Client: The target is a SUKH-3 domain containing protein, with this sequence: MASGQPTQEVLGWLTERGWFPGRDIGEQAEELVRVRLQDSERQGVPLTPVSAAVRFIHTYGMLRLDHPKASGCAWVMKPTIGYDGDAGNIKELGAGLGVELFPVGYEASEFGILLVDGRGRLFHLHHTGGYYLGADAFDAFSRFVEGLPDLDAEDFYVQ

The starting minibinder is: MKMLITVTADDGTIAEHVVELPDEYVDPDNEPDPVVMYDIMYPFYVEFAAKNPGKKIRQKSRRV

Backbone model:
């Protein structure tokens, strides 16, 4: 299956939770990006709102994507949620990967930050480490729904 | 609300902590405040990591 074509299971899971083809939360997405960018500027580490992350927030922003089997596990697409000093940690992870990263939400059992890079890949950053979630949104959703283990982000570092 | 915080090393070592989350940090949908939860969990990670140097560590929480 091509990475841009979701399974019926993933489509059903998304549509039950408020997603639909062509979904775009419009100006709300731009405000979420602006607020998160301003927070990174306040931290002294301005993040780059790469176009892939901005498009992701337009499509998926404000959704709660509960895991279909693991109770209490969810991806919550509120990009403005973060913690003190996280912009620096995001930049450090991005430097290892050779990309810019921008936050798109958080994970509800570990409370780490969900990130998208300029290539549309998804990552998770927690104080325990960085993790690769998928090559694009549908790949990451498929891996999440299937319960596949996260991969270490370090396996994707340049060098 | 009571939350079980679990910290696990890749060798199977585990630590568990039950914490009480005051109602002001829980929304009507039983969702704990993510920033508060992150702040509560961080010191447990730091303590565990100090006792388990060089190990891969994961941490999670669940309602109990």
């Amino acid at each position: 299956m091509a990475s841009g074509q979701p399974t019926q299971e993933v489509l059903g899971w998304l549509t039950e939770r408020g997603w639909f083809p062509g979904r775009d939360i419009g100006e709300q997405a731009e405000e979420l990006v602006r607020v998160r960018l301003q927070d990174s500027e306040r931290q002294g580490v301005p993040l780059t709102p790469v176009s892939a992350a901005v498009r992701f927030i337009h499509t998926y922003g404000m959704l709660r994507l509960d895991h279909p089997k693991a109770s209490g596990c969810a991806w919550v697409m509120k990009p403005t949620i973060g913690y003190d000093g996280d912009a620096g940690n995001i930049k450090e992870l991005g430097a290892g990967l050779g990309v810019e990263l921008f936050p798109v939400g958080y994970e509800a059992s570990e409370f780490g930050i969900l990130l998208v890079d300029g290539r549309g890949r998804l990552f998770h950053l927690h104080h325990t480490g960085g993790y690769y979630l998928g090559a694009d949104a549908f790949d990451a959703f498929s891996r999440f729904v299937e319960g596949l283990p996260d991969l270490d982000a370090e396996d994707f570092y340049v060098q | 609300m009571k939350m079980l915080i679990t910290v696990t090393a890749d060798d199977g070592t585990i630590a568990e902590h039950v914490v009480e989350l005051p109602d002001e940090y829980v929304d009507p949908d039983n969702e704990p405040d993510p920033v508060v939860m992150y702040d509560i969990m961080y010191p447990f990670y730091v303590e565990f990591a100090a006792k388990n140097p060089g190990k891969k560590i994961r941490q999670k929480s669940r309602r109990v």

Consultant: All structures and binding outcomes here are computational predictions, and none has been measured.

Client: What happens with V35A+K56H+R58E in the binder?

Consultant: Predicted affinity decreases sharply. In the parent sequence, K56 forms a salt bridge with target D152, while R58 pairs with target E110 and D150 and hydrogen-bonds to target Y131. The mutant has no reliable bound structure, but removing positive charges and adding a negative one probably suits this acidic patch poorly.

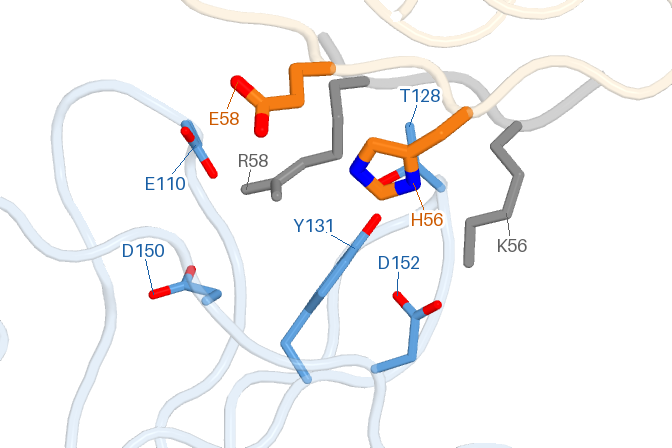
R58E and K56H near target E110, D150 and D152, with old side chains gray, new ones orange and target residues blue. Dashes in these pictures mark polar contacts in a single prediction; the text goes by what most predictions agree on, which may be fewer bonds.

Client: What about V35K+Y38F?

Consultant: Predicted affinity decreases. V35 only grazes the target, whereas K35 rests against target Y83 and pairs with target D84. F38 still touches target Y83 and H127 but lacks the tyrosine's hydrogen bond to H127, a loss that may outweigh the new salt bridge.

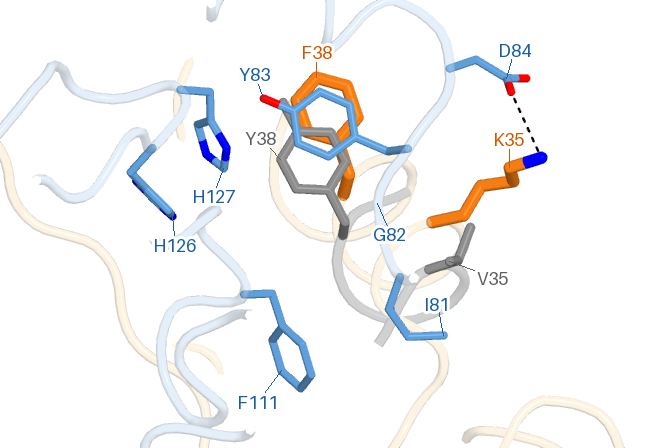
Y38F and V35K beside target Y83, D84 and H127.

Client: And Y38F alone?

Consultant: It also decreases predicted affinity. The ring now lies against target G82, Y83, F111, G112 and I113, and hydrogen bonding to target H127 comes from the binder backbone. Touching more residues apparently does not compensate for the missing hydroxyl in this background.

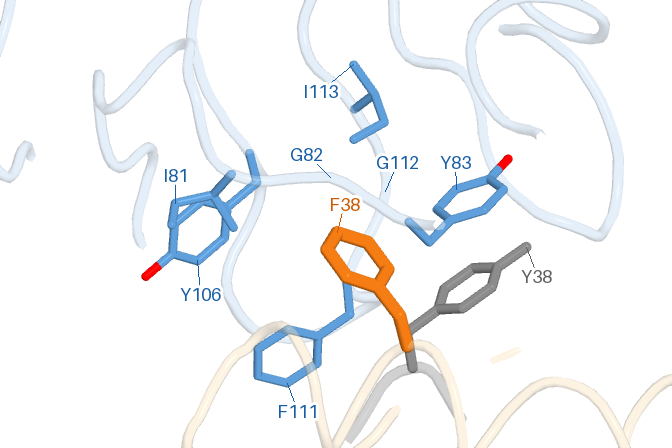
Y38F among target G82, Y83, F111 and I113.

Client: How does E31L+P32I fare?

Consultant: There is a large decrease in predicted affinity. L31 touches target R64 but cannot replace the glutamate's salt bridge to it, and I32 loses the proline's light contact with target F111. The binder shifts: its D29 now pairs with target R64, but its M37 leaves target F111, and its S61 loses a backbone hydrogen bond to target S109. Either substitution could be unsettling this binder loop.

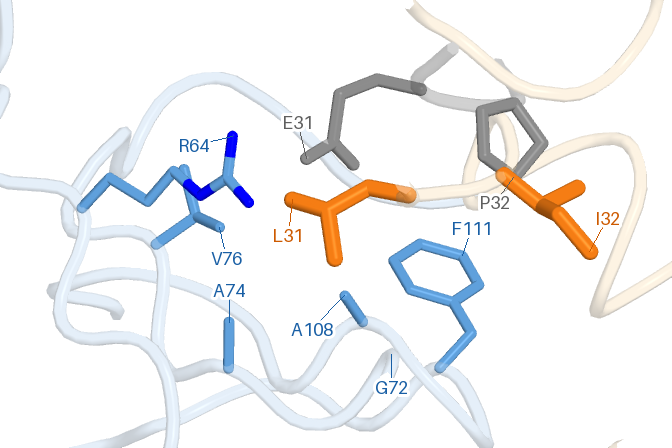
E31L and P32I near target R64, A108 and F111.

Client: What does M41F do?

Consultant: Predicted affinity decreases steeply. In the parent sequence, M41 extends from the binder helix against target E110 and F111. No dependable placement emerges for the mutant, so I can only infer that a rigid ring fits badly where flexible methionine sits.

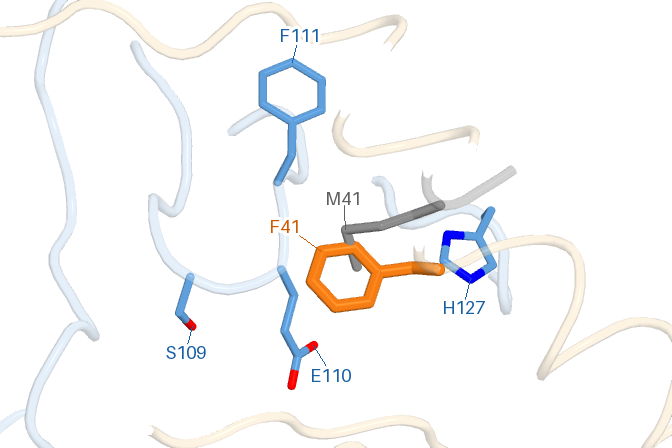
M41F beside target E110 and F111.

Client: What comes of E31Q+Y38F?

Consultant: This pair greatly decreases predicted affinity. Q31 merely brushes target R64, with the salt bridge gone, and F38 keeps only its packing against target H127. Since Y38F alone costs less, glutamine probably adds to the damage.

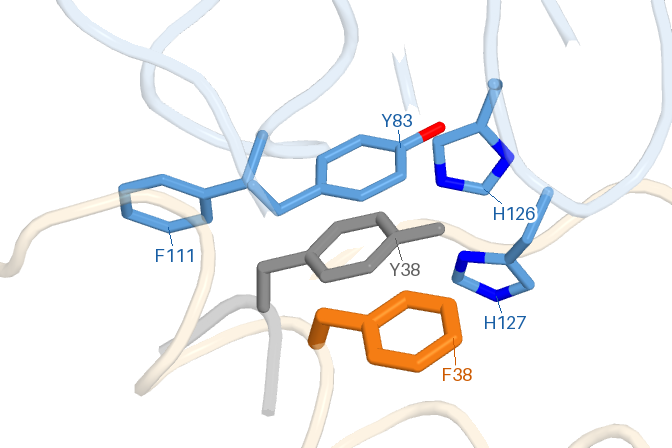
Y38F near target Y83, F111 and H127.

Client: And M3R+V7I+V35K?

Consultant: Predicted affinity increases, and this mutant becomes the parent sequence. On the binder's first strand, R3 gains contact with target F111, while position 7 stays off the interface. K35 in the helix only skims target G82, much as valine does, and binder K60 now meets target E110. The added packing may help, but no single substitution can take the credit.

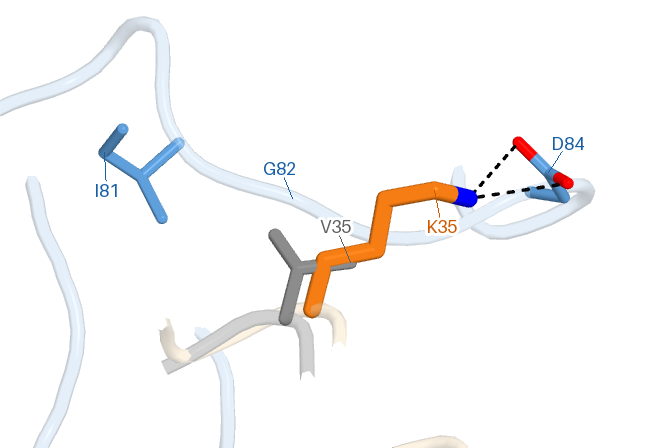
V35K near target I81, G82 and D84.

Client: What does Y38F+P43Y do on that background?

Consultant: It increases predicted affinity, so both substitutions are carried forward. Where Y38 touches target Y83 and H127, F38 nestles among target G82, Y83, Y106, F111, G112 and I113, a largely nonpolar surface, and its backbone hydrogen-bonds to H127. Binder I57 gains target T128, and binder Q59 trades its hydrogen bond to target H127 for packing against H126.

Position 43 has no lasting target contact before or after, but replacing a helical proline may alter how the helix sits. Given the earlier result for Y38F alone, the gain could come from P43Y or from the combination.

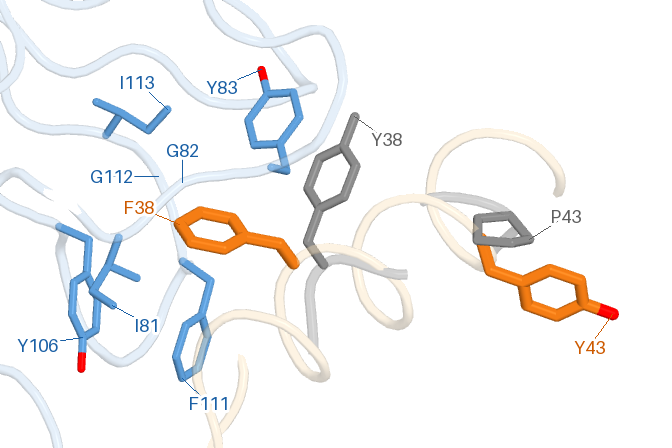
Y38F and P43Y with target Y83, Y106, F111 and I113.

Client: How about D27L+K35V+F38Y?

Consultant: Predicted affinity is essentially unchanged, and the parent sequence stays. Binder position 27 remains off the interface and 35 at its margin. Y38 returns to target Y83 and H127, while binder Q59 regains its hydrogen bond to H127, possibly offsetting the narrower packing.

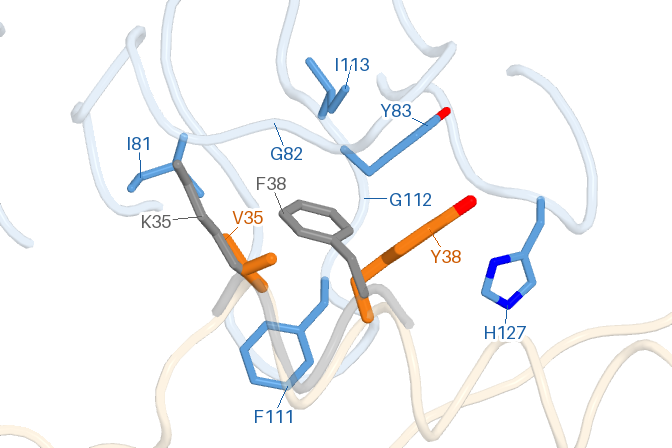
F38Y and K35V near target G82, Y83 and H127.

Client: What happens with M37Y?

Consultant: Predicted affinity decreases substantially. Either side chain touches target F111, but in the mutant, binder F38 loses target G82 and its backbone bond to target H127, and binder I57 loses target T128. Despite some new contacts elsewhere, the bulkier ring seems to disturb the seating of the helix.

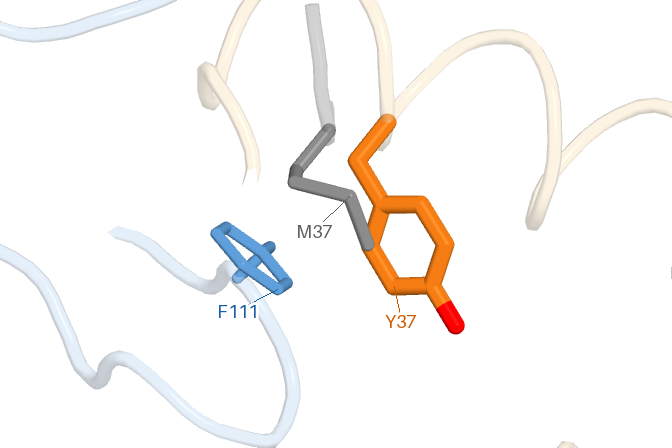
M37Y beside target F111.

Client: And V18I+E31D?

Consultant: Predicted affinity holds about level, so neither is kept. The shorter aspartate preserves the salt bridge with target R64, and position 18, on the binder's second strand, makes no persistent target contact with either side chain.

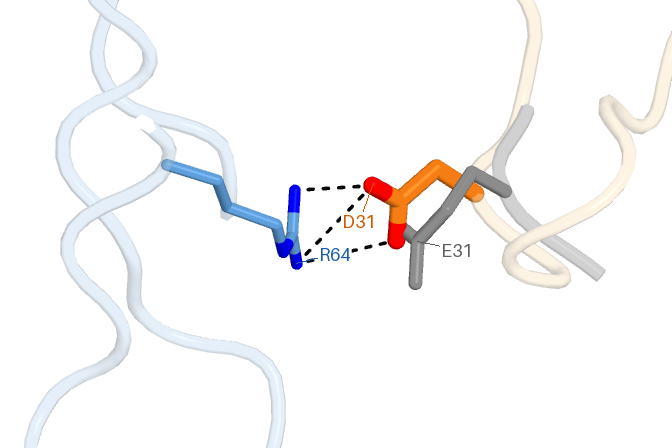
E31D beside target R64.

Client: What is the result of P34V+Q59D?

Consultant: A decrease in predicted affinity. V34 meets the same target residues as proline, I81, Y106 and F111, and D59 replaces packing against target H126 with hydrogen bonds to H126 and H127. However, binder F38 loses its backbone bond to target H127, and binder I57 leaves target T128. Those losses may matter more, though either substitution could cause them.

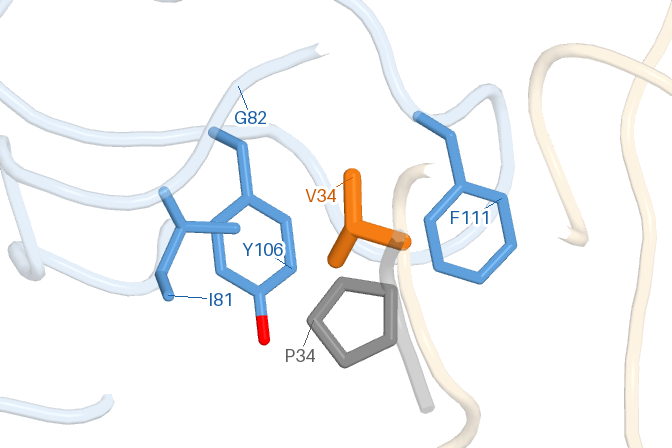
P34V against target I81, Y106 and F111.

Client: What about P34L+Y45F+I57T?

Consultant: Predicted affinity decreases drastically, leaving no trustworthy complex to inspect. In the parent sequence, P34 sits against target I81, Y106 and F111, Y45 against target H127 and T128, and I57 against that same T128. Three packing positions change together, so the blame cannot be apportioned.

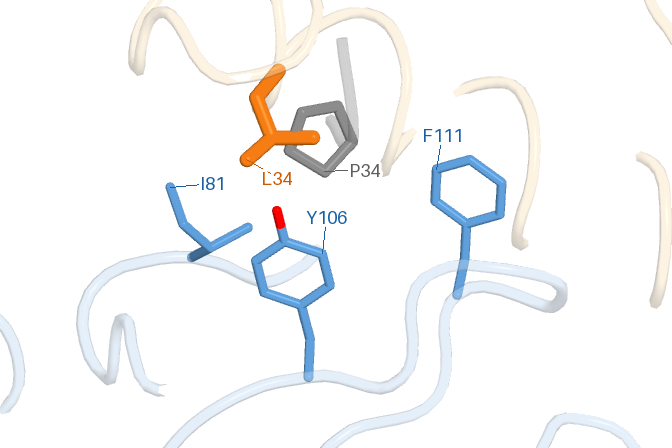
P34L with target I81, Y106 and F111.

Client: How does E31N do?

Consultant: Here predicted affinity increases, making this the parent sequence. A hydrogen bond to target R64 replaces the salt bridge and packing, so a negative charge appears dispensable. Asparagine's short amide may suit this loop better than glutamine's longer one, though the contacts do not explain its advantage over the acids.

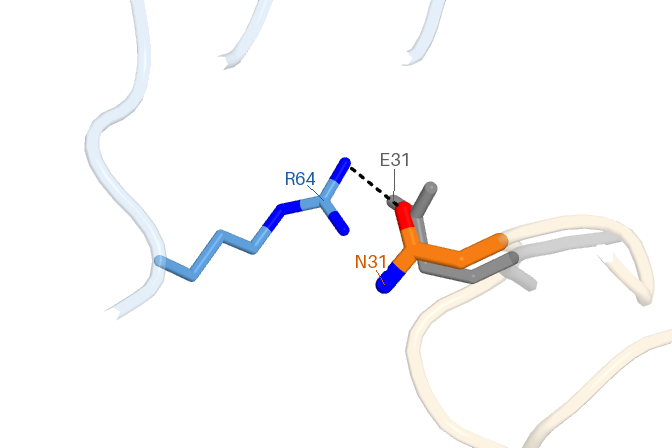
E31N beside target R64.

Client: And N31E+F38Y+K51A?

Consultant: That combination decreases predicted affinity. E31 restores the salt bridge to target R64, Y38 gives up phenylalanine's broad packing and the backbone bond to target H127, and binder position 51 stays off the interface. Undoing E31N could be enough to explain the decline.

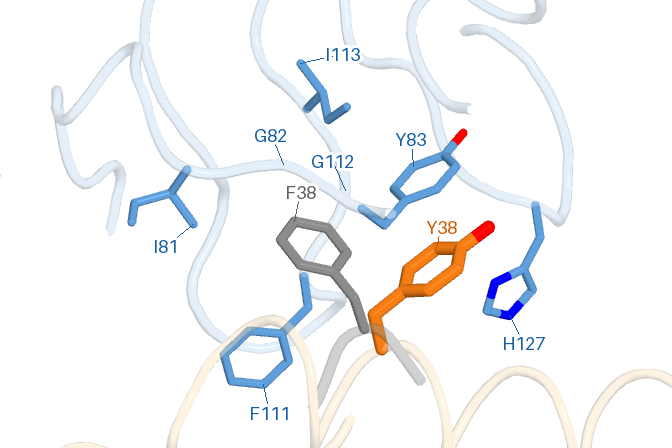
F38Y among target Y83, F111 and H127.

Client: What does M41Q+K56R+S61E give?

Consultant: Predicted affinity decreases by a wide margin. Q41 exchanges methionine's packing for hydrogen bonds to target H126 and the E110 backbone. E61 touches target S109 and F111 but loses serine's hydrogen bonds to the S109 backbone. R56 keeps the salt bridge to target D152 and adds one to E154, which apparently cannot make up for the changes elsewhere.

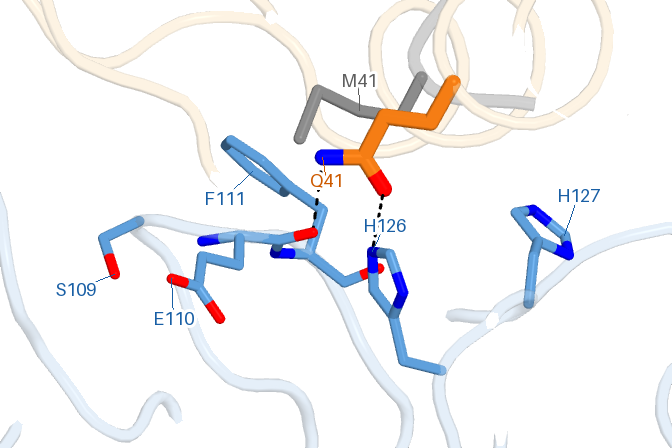
M41Q near target E110, F111 and H126.

Client: Which design comes out best overall?

Consultant: The one carrying M3R+V7I+E31N+V35K+Y38F+P43Y. Its predicted affinity is far above that of the starting design, and its interface is modelled with confidence.

Its sequence is: MKRLITITADDGTIAEHVVELPDEYVDPDNNPDPKVMFDIMYYFYVEFAAKNPGKKIRQKSRRV

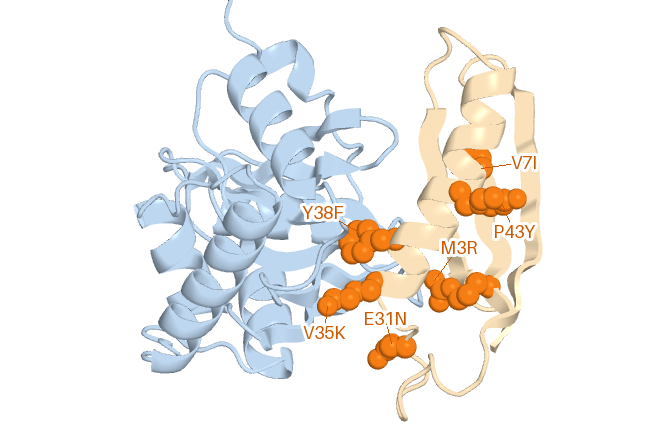
The whole final complex, with the target pale blue, the binder pale orange and side chains that differ from the start as orange spheres.

Client: What does this target want from a binder?

Consultant: The predictions favor a helix with closely fitting nonpolar side chains: P34 against target I81, Y106 and F111, and flexible M37 and M41 against that same F111. Binder Y42 and Y45 cover target H127. Both aromatics tried at binder position 38 can serve, depending on context, and phenylalanine is favored when it arrives with the replacement of P43.

Around that core, the favored design has a short polar residue at 31, preferably asparagine, facing target R64. It keeps positive K56 and R58 opposite target E110, D150 and D152, I57 against target T128, and a small S61 hydrogen-bonded to the backbone of target S109.

The clearest things to avoid are aromatic rings at binder positions 37 and 41. Combined substitutions also argue, less directly, against leucine or glutamine at 31, replacing P34, glutamine at 41, and glutamate at 58 or 61. Extra contacts alone are a poor guide, since several mutants gain salt bridges or hydrogen bonds while predicted affinity decreases.